Target, a cyclic nucleotide-binding domain-containing protein from Alphaproteobacteria: MEQVHLYKGEVAVMAGTEADHFFLVRHGRLTRVDINDKDSDYAENEMLGITNVLRRQAYRHTYVASLTTTLVKLDQSVITSRLAEQSKSFQALFGNIVGQLDGG

Starting binder, a nanobody numbered sequentially along its chain: QVQLVETGGGLVQPGGSLRLSCAASGFTFSSALMGWARQVPGKGLEWVSYISSSGGTLYQDSVKGRFTISRDNAKSTVYLQMNSLKPEDTAVYYCATYTGRGVGSGIKASWGQGTQVTVSS

In silico complex, binder last:
Amino acid sequence: MEQVHLYKGEVAVMAGTEADHFFLVRHGRLTRVDINDKDSDYAENEMLGITNVLRRQAYRHTYVASLTTTLVKLDQSVITSRLAEQSKSFQALFGNIVGQLDGG
Amino acid sequence: QVQLVETGGGLVQPGGSLRLSCAASGFTFSSALMGWARQVPGKGLEWVSYISSSGGTLYQDSVKGRFTISRDNAKSTVYLQMNSLKPEDTAVYYCATYTGRGVGSGIKASWGQGTQVTVSS
């Protein structure tokens, strides 16, 4: 597994850039530039970029490490191959749900 | 070629105010993440504030409520309004822009030359 290490204050993700992997916060915290709401942060064991990667869309927001942070980099194929094993109806339902979720 | 030029630094009494400016060229300013960092004497470089292309802002805790970052896309200029200045705000302040793709390792910062802010009685 590939890890990304960020010092406090480092930019993790820039809004408008393509989302090609999603990331698990192993340690630390990612904070959204445009809001001071902790519910918008990604804390330990939360994942950034799932909806962006699955929808093939850019990140909508910029996140910075508000603490020293370690991310685990995950390939979209982990999710897409598991989804492809499901029924066509489930795939359509899942796609609709993901399309309505707010991404990172 | 990215160029960032900071101005507006100086000597100020505690409780005073300064407004820093950063004139930018060599990139598409209106779509760029901009920020300020500072080199505090005896400490490393620390981030101060970010402003996204859409105008969203973030501040480090020690300056929240006292500093305001803003941008003027027509002038390709980012500002830092610093109020209620304290001796611990004494530093060289750097303007930054960020480019690249992906997460972490694909993101590069470009820095200006810096402007000195000294808060002393």
């Amino acid at each position: 597994m590939e890890q990304v290490h960020l010092y406090k204050g480092e930019v993790a993700v820039m809004a408008g850039t393509e989302a090609d992997h999603f990331f698990l916060v192993r340690h630390g915290r990612l904070t959204r530039v445009d809001i001071n709401d902790k519910d918008s942060d990604y804390a330990e064991n939360e994942m950034l970029g799932i909806t962006n990667v699955l929808r093939r869309q850019a990140y909508r927001h910029t996140y910075v490490a508000s603490l020293t942070t370690t991310l685990v980099k995950l390939d979209q194929s982990v999710i897409t191959s598991r989804l492809a094993e499901q029924s066509k109806s489930f795939q359509a339902l899942f796609g609709n749900i993901v399309g309505q979720l707010d991404g990172g | 070629q990215v160029q960032l030029v900071e101005t507006g630094g100086g000597l100020v009494q505690p409780g005073g105010s300064l407004r820093l400016s950063c004139a930018a060229s060599g990139f598409t300013f209106s779509s760029a993440l901009m920020g300020w960092a500072r080199q505090v004497p005896g400490k490393g470089l620390e981030w101060v504030s970010y402003i996204s292309s859409s105008g969203g802002t973030l501040y480090q805790d020690s300056v929240k409520g006292r500093f305001t970052i803003s941008r003027d896309n027509a002038k390709s200029t980012v500002y830092l309004q610093m109020n209620s200045l304290k001796p611990e705000d004494t530093a060289v302040y750097y303007c930054a822009t960020y480019t690249g793709r992906g997460v972490g390792s694909g993101i590069k910062a470009s820095w200006g030359q810096g402007t000195q802010v000294t808060v002393s009685s």

All structures and effects on binding described here came from computation, and none was measured by experiment.

## Mutant 1: positions 98 and 102

Y98T+G102D in the binder likely made a far poorer binder than the starting design. In CDR3, Y98 had rested against target V11, while G102 had only grazed target A12 and V13. The mutant could not be placed reliably on the target. Losing the aromatic ring or putting a charge so near nonpolar residues may have been responsible.

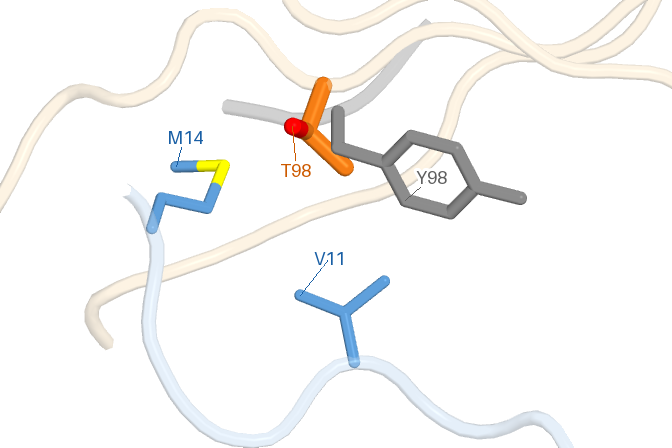
Y98T laid onto the earlier pose beside target V11 and M14, with the old side chain gray, the new one orange and target residues blue. The close-ups each come from a single predicted structure, whose polar contacts are dashed; the text goes by what most predictions agree on, which may be fewer bonds.

## Mutant 2: position 103

Variant V103A showed essentially no change in predicted affinity. Alanine at this CDR3 position touched target V4, A12 and F23, as valine had. It added a backbone hydrogen bond to target A12, while binder T57 lost one to target V33. Valine's extra methyl groups apparently contributed little, and the edit was not kept.

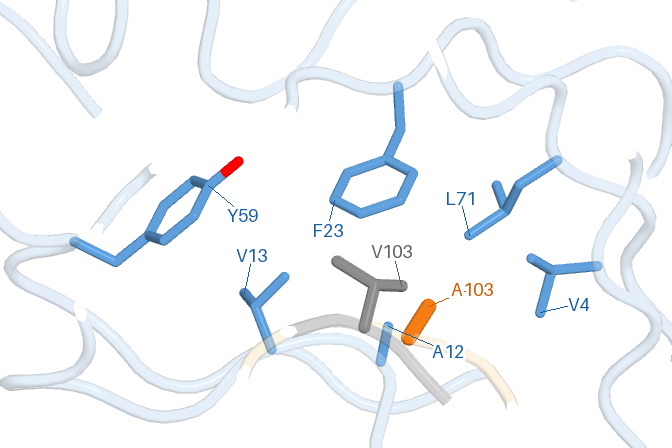
V103A among target V4, A12, V13 and F23.

## Mutant 3: position 104

Under G104A, predicted binding was better, and the mutant became the best design so far. Alanine preserved glycine's backbone hydrogen bond to target A12 and added contact with target V4. Nearby in CDR3, G102 gained a backbone hydrogen bond to target M14. The methyl group probably covered a little nonpolar surface while making the loop less flexible.

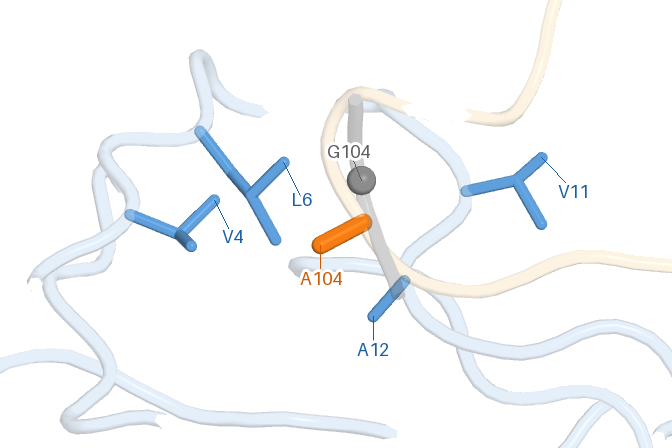
G104A near target V4, L6, V11 and A12.

## Mutant 4: positions 33 and 103

L33I+V103L was predicted to be strongly unfavorable. In the best design so far, L33 of CDR1 lay against target M14, and binder V103 against target V13 and F23. Both replacements were still hydrophobic, yet no convincing complex emerged. Side-chain shape may have mattered, though the fault could not be assigned to either edit.

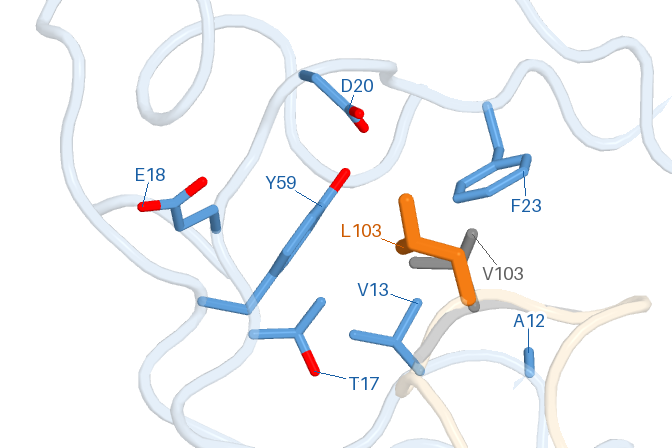
V103L near target V13, T17, F23 and Y59.

## Mutant 5: positions 50 and 100

The Y50M+G100I form was expected to grip the target far less tightly, and its position on the target was uncertain. Y50 of CDR2 had hydrogen-bonded to the backbone of target G9 and leaned on target V11, V33 and V64. Methionine has neither the hydroxyl nor the flat ring for that double role. Isoleucine also added bulk where G100 of CDR3 had just brushed target M14, so either edit could have hurt.

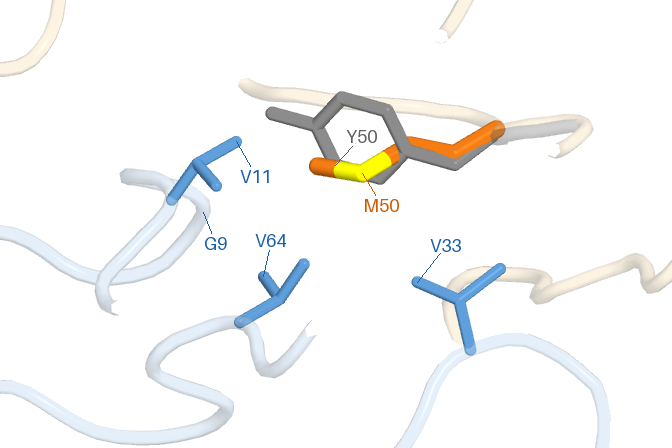
Y50M laid onto the earlier pose beside target G9, V11, V33 and V64.

## Mutant 6: positions 56 and 104

G56S+A104G likely gave a much poorer binder than the best design so far, with no dependable binding pose. G56 of CDR2 had skimmed target V33 and D34, and reverting binder A104 removed the methyl group beside target V4. The starting design had held a pose with G104, however, so the serine probably shared the blame.

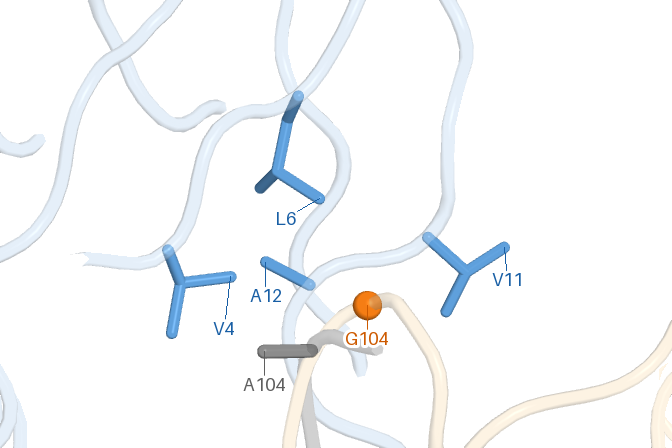
A104G near target V4, L6, V11 and A12.

## Mutant 7: position 58

Variant L58I showed a loss in predicted affinity. Both isomers at this CDR2 position touched target T31, V33 and V64, so the contacts did not explain the result. Isoleucine branches closer to the backbone and may have fitted this patch less comfortably. Leucine stayed.

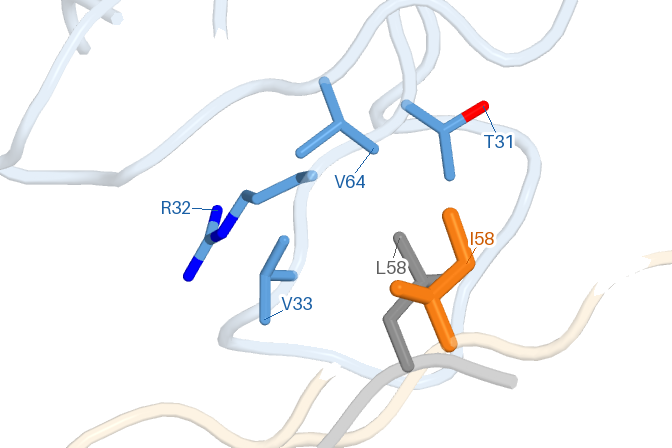
L58I against target T31, R32, V33 and V64.

## Mutant 8: positions 103 and 105

Under V103Y+S105P, modelled binding improved, and both edits joined G104A in the best design so far. Binder V103 had touched target V13 and F23. Tyrosine kept those partners, reached target T17, H21, Y59 and K73, and hydrogen-bonded to the backbone of target E18, D20 and H21. A ring tipped with a hydroxyl seemed well suited to a nonpolar site bordered by polar backbone groups.

Binder P105 settled against target V4, where serine had made no lasting contact, and may have stiffened CDR3. Binder A104 gained packing with target A12, while binder Y50 and L58 lost touch with target V11 and V64, respectively. The tyrosine's contacts were the most striking change, but neither edit was tested alone.

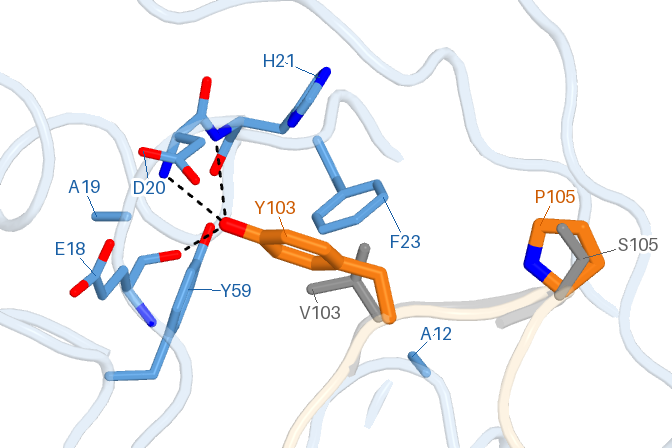
V103Y+S105P with target A12, E18, D20, H21, F23 and Y59.

## Mutant 9: positions 50 and 107

Y50Q+I107S was computed to be highly unfavorable and yielded no trustworthy pose. Glutamine can donate a hydrogen bond, as binder Y50 had to target G9, but offers no ring to target V33 and V64. Serine replaced I107 of CDR3, which had covered target V11, V13 and M14. Stripping nonpolar surface from both places probably caused the loss.

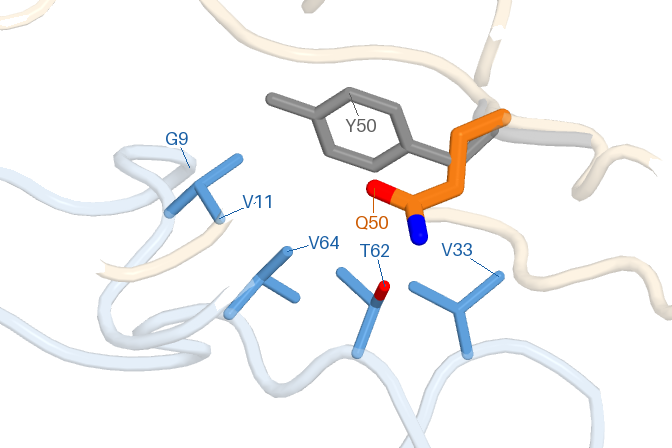
Y50Q laid onto the earlier pose beside target G9, V11, V33 and V64.

## Mutant 10: position 107

The I107K form was predicted to hold the target much less tightly. Lysine made no stable contact where isoleucine had met target V11, V13 and M14, and the binder shifted. Binder R101 left target G16 and T17, and binder G102 lost its backbone bond to target M14. New contacts from binder L33, Y50 and Y103 did not compensate. This single edit suggested that the patch needed a hydrophobic partner, presumably because a charged group is costly to bury there.

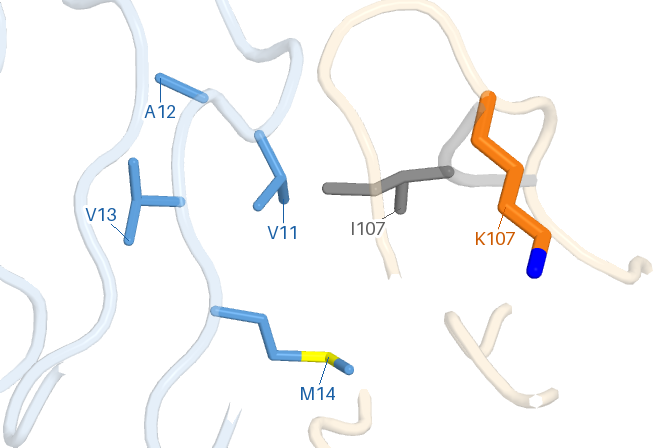
I107K beside target V11, A12, V13 and M14.

## Mutant 11: positions 98 and 102

Y98R+G102L likely produced a far weaker binder than the best design so far, and its placement was unresolved. Arginine put a charge where binder Y98 had lain against target V11 and M14. Binder G102 had used its backbone to hydrogen-bond with target M14 and T17, a close approach that a leucine side chain might obstruct. The two effects could not be separated.

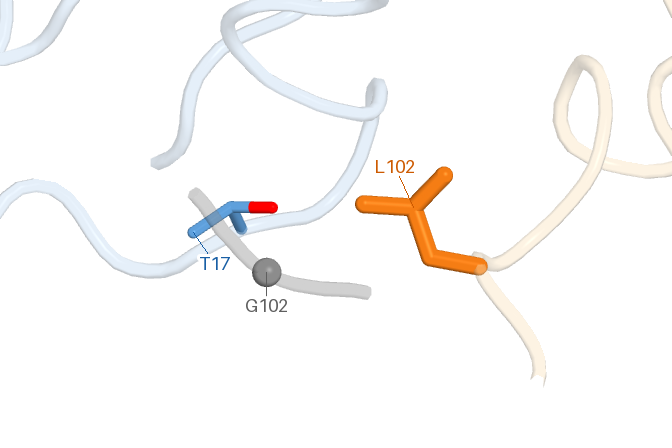
G102L laid onto the earlier pose near target T17.

## Mutant 12: position 59

Variant Y59D left predicted affinity about the same and was not carried forward. Neither tyrosine nor aspartate at this CDR2 position of the binder engaged the target consistently, which probably explained why so drastic a swap was tolerated. Binder Y50 regained contact with target V11, with no evident benefit.

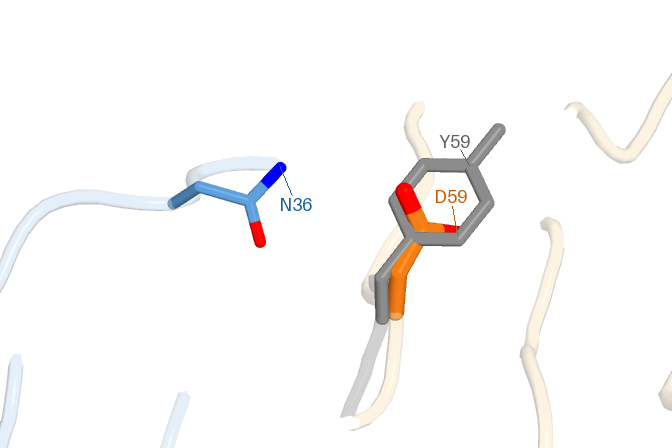
The binder's Y59D edit near target N36.

## Mutant 13: positions 59 and 106

Under Y59L+G106D, computed binding was better, and this mutant became the best design so far. Neither binder position, 59 in CDR2 or 106 in CDR3, made a persistent target contact before or after. The contacts therefore gave no explanation. An indirect effect on loop shape was possible, but could not be credited to one edit.

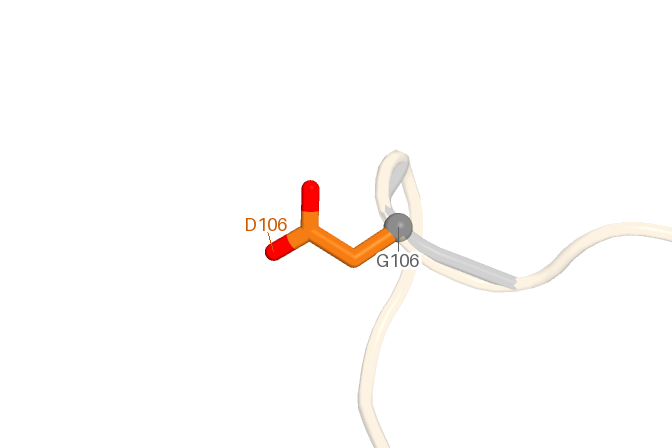
G106D, with no target residue close enough to be drawn.

## Mutant 14: positions 54 and 58

S54R+L58Y had no appreciable predicted effect and was not kept. In CDR2, S54 had hardly reached target D34, whereas arginine formed a salt bridge with it and hydrogen bonds to target H61 and the backbone of target R60. Binder Y58 retained leucine's contacts with target T31 and V33 and added V64. Binder Y50 regained target V11, but binder W47 lost target K8 and binder I107 lost target V13. Those losses, or the cost of drawing polar groups out of water, may have offset the gains.

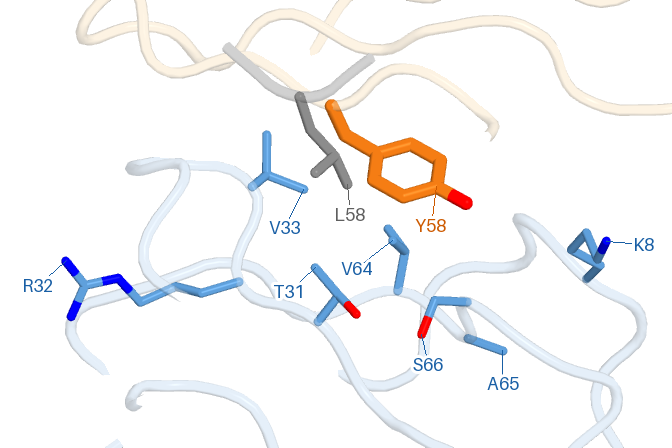
L58Y near target K8, T31, V33 and V64.

## Mutant 15: positions 50 and 103

The Y50D+Y103H form was expected to bind far less tightly, and no credible pose was found. Aspartate placed a charge where binder Y50 had met target V33 and V64. Histidine, though aromatic, is shorter than tyrosine and perhaps could not span from target V13 and F23 to the backbone of target E18, D20 and H21. Either change might have been enough.

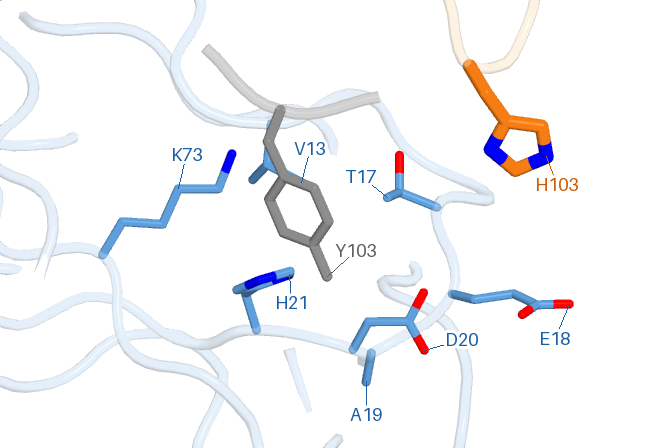
Y103H laid onto the earlier pose among target V13, T17, E18, D20, H21 and K73.

## Mutant 16: positions 98 and 103

Y98W+Y103D likely made a much poorer binder than the best design so far, without a reliable pose. Tryptophan may have been too bulky for binder Y98's place against target V11 and M14. Aspartate removed the ring of binder Y103 and brought a negative charge toward the acidic stretch around target E18 and D20. Their separate costs remained unknown.

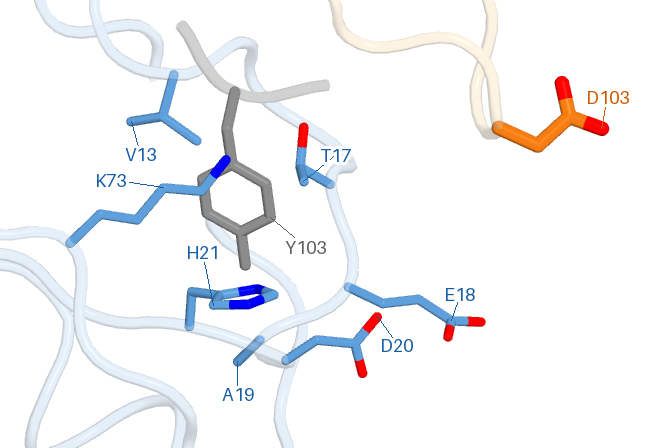
Y103D laid onto the earlier pose among target V13, T17, E18, D20, H21 and K73.

## Mutant 17: positions 58 and 98

Variant L58K+Y98R showed a large loss in predicted affinity and could not be positioned with confidence. Binder L58 had lain on target T31 and V33, and binder Y98 on target V11 and M14. Both edits put positive charges against largely nonpolar surfaces, a plausible cause of the loss.

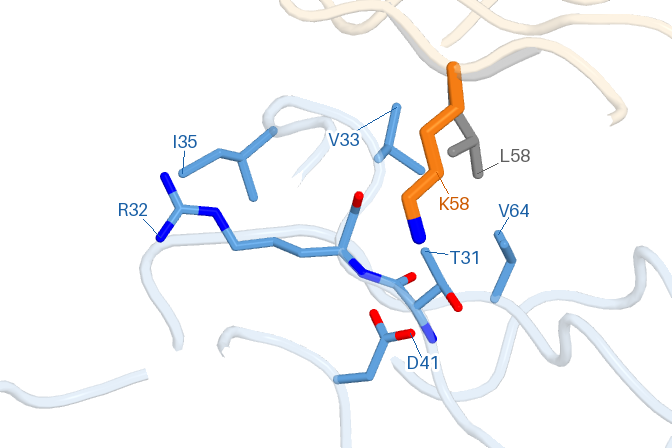
L58K laid onto the earlier pose near target T31, R32, V33 and V64.

## Mutant 18: positions 56 and 102

Under G56S+G102S, predicted binding was far worse. Binder S56 touched target D34 and hydrogen-bonded to its backbone, where glycine had made only glancing contact. Binder S102 kept the backbone bond to target T17 but lost the one to M14. Binder L33 traded target M14 for V11, which binder Y50 also reached, while binder Y103 and A104 lost hydrogen bonds to target H21 and K73, respectively. Even a small side chain at 102 may have unseated CDR3, although G56S had also appeared in an earlier poor mutant.

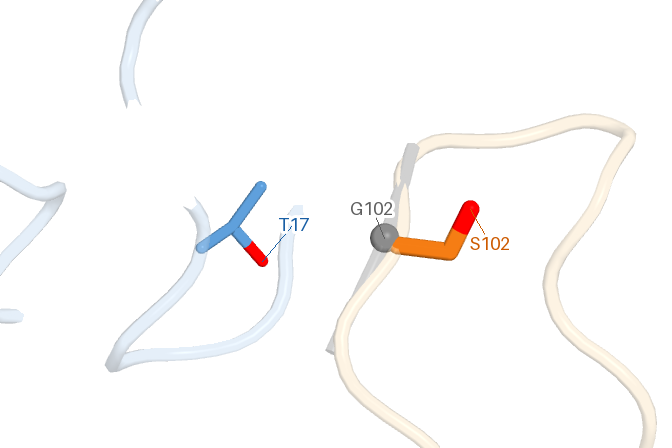
G102S near target T17.

## The final design and the target's preferences

The best design overall was mutant 13, which carried Y59L+V103Y+G104A+S105P+G106D. It was predicted to bind far better than the start, with moderate confidence in its interface.

Final sequence: QVQLVETGGGLVQPGGSLRLSCAASGFTFSSALMGWARQVPGKGLEWVSYISSSGGTLLQDSVKGRFTISRDNAKSTVYLQMNSLKPEDTAVYYCATYTGRGYAPDIKASWGQGTQVTVSS

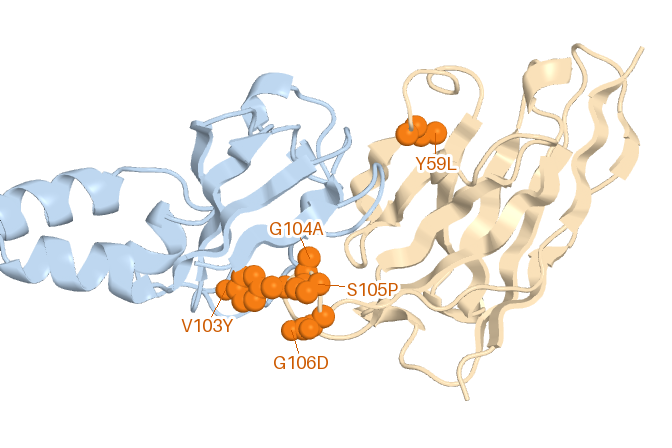
The whole final complex, with the target pale blue, the binder pale orange and the side chains that differ from the start as orange spheres.

The predictions favored a CDR3 fitted closely along the target loop from V11 to D20. At binder position 103 they favored tyrosine, combining packing near target V13 and F23 with hydrogen bonds to the target backbone. It was flanked by a glycine at 102 that bonded through its backbone, a small alanine at 104, and a proline at 105 against target V4. Binder I107, Y98 and L33 supplied nonpolar cover for the patch formed by target V11, V13 and M14.

In CDR2, the predictions favored Y50, bridging the backbone of target G9 and the side chains of V33 and V64. They preferred leucine to isoleucine at binder position 58, where tyrosine was tolerated alongside S54R. Binder L59 and D106 helped as a pair for no visible reason.

The predictions argued against charges on the nonpolar patches, most clearly at binder position 107. They also disfavored replacing binder Y50, Y98 or G102, although those positions were only changed in paired edits. Extra polar contacts around target D34 brought no net predicted gain in mutants that also lost contacts elsewhere.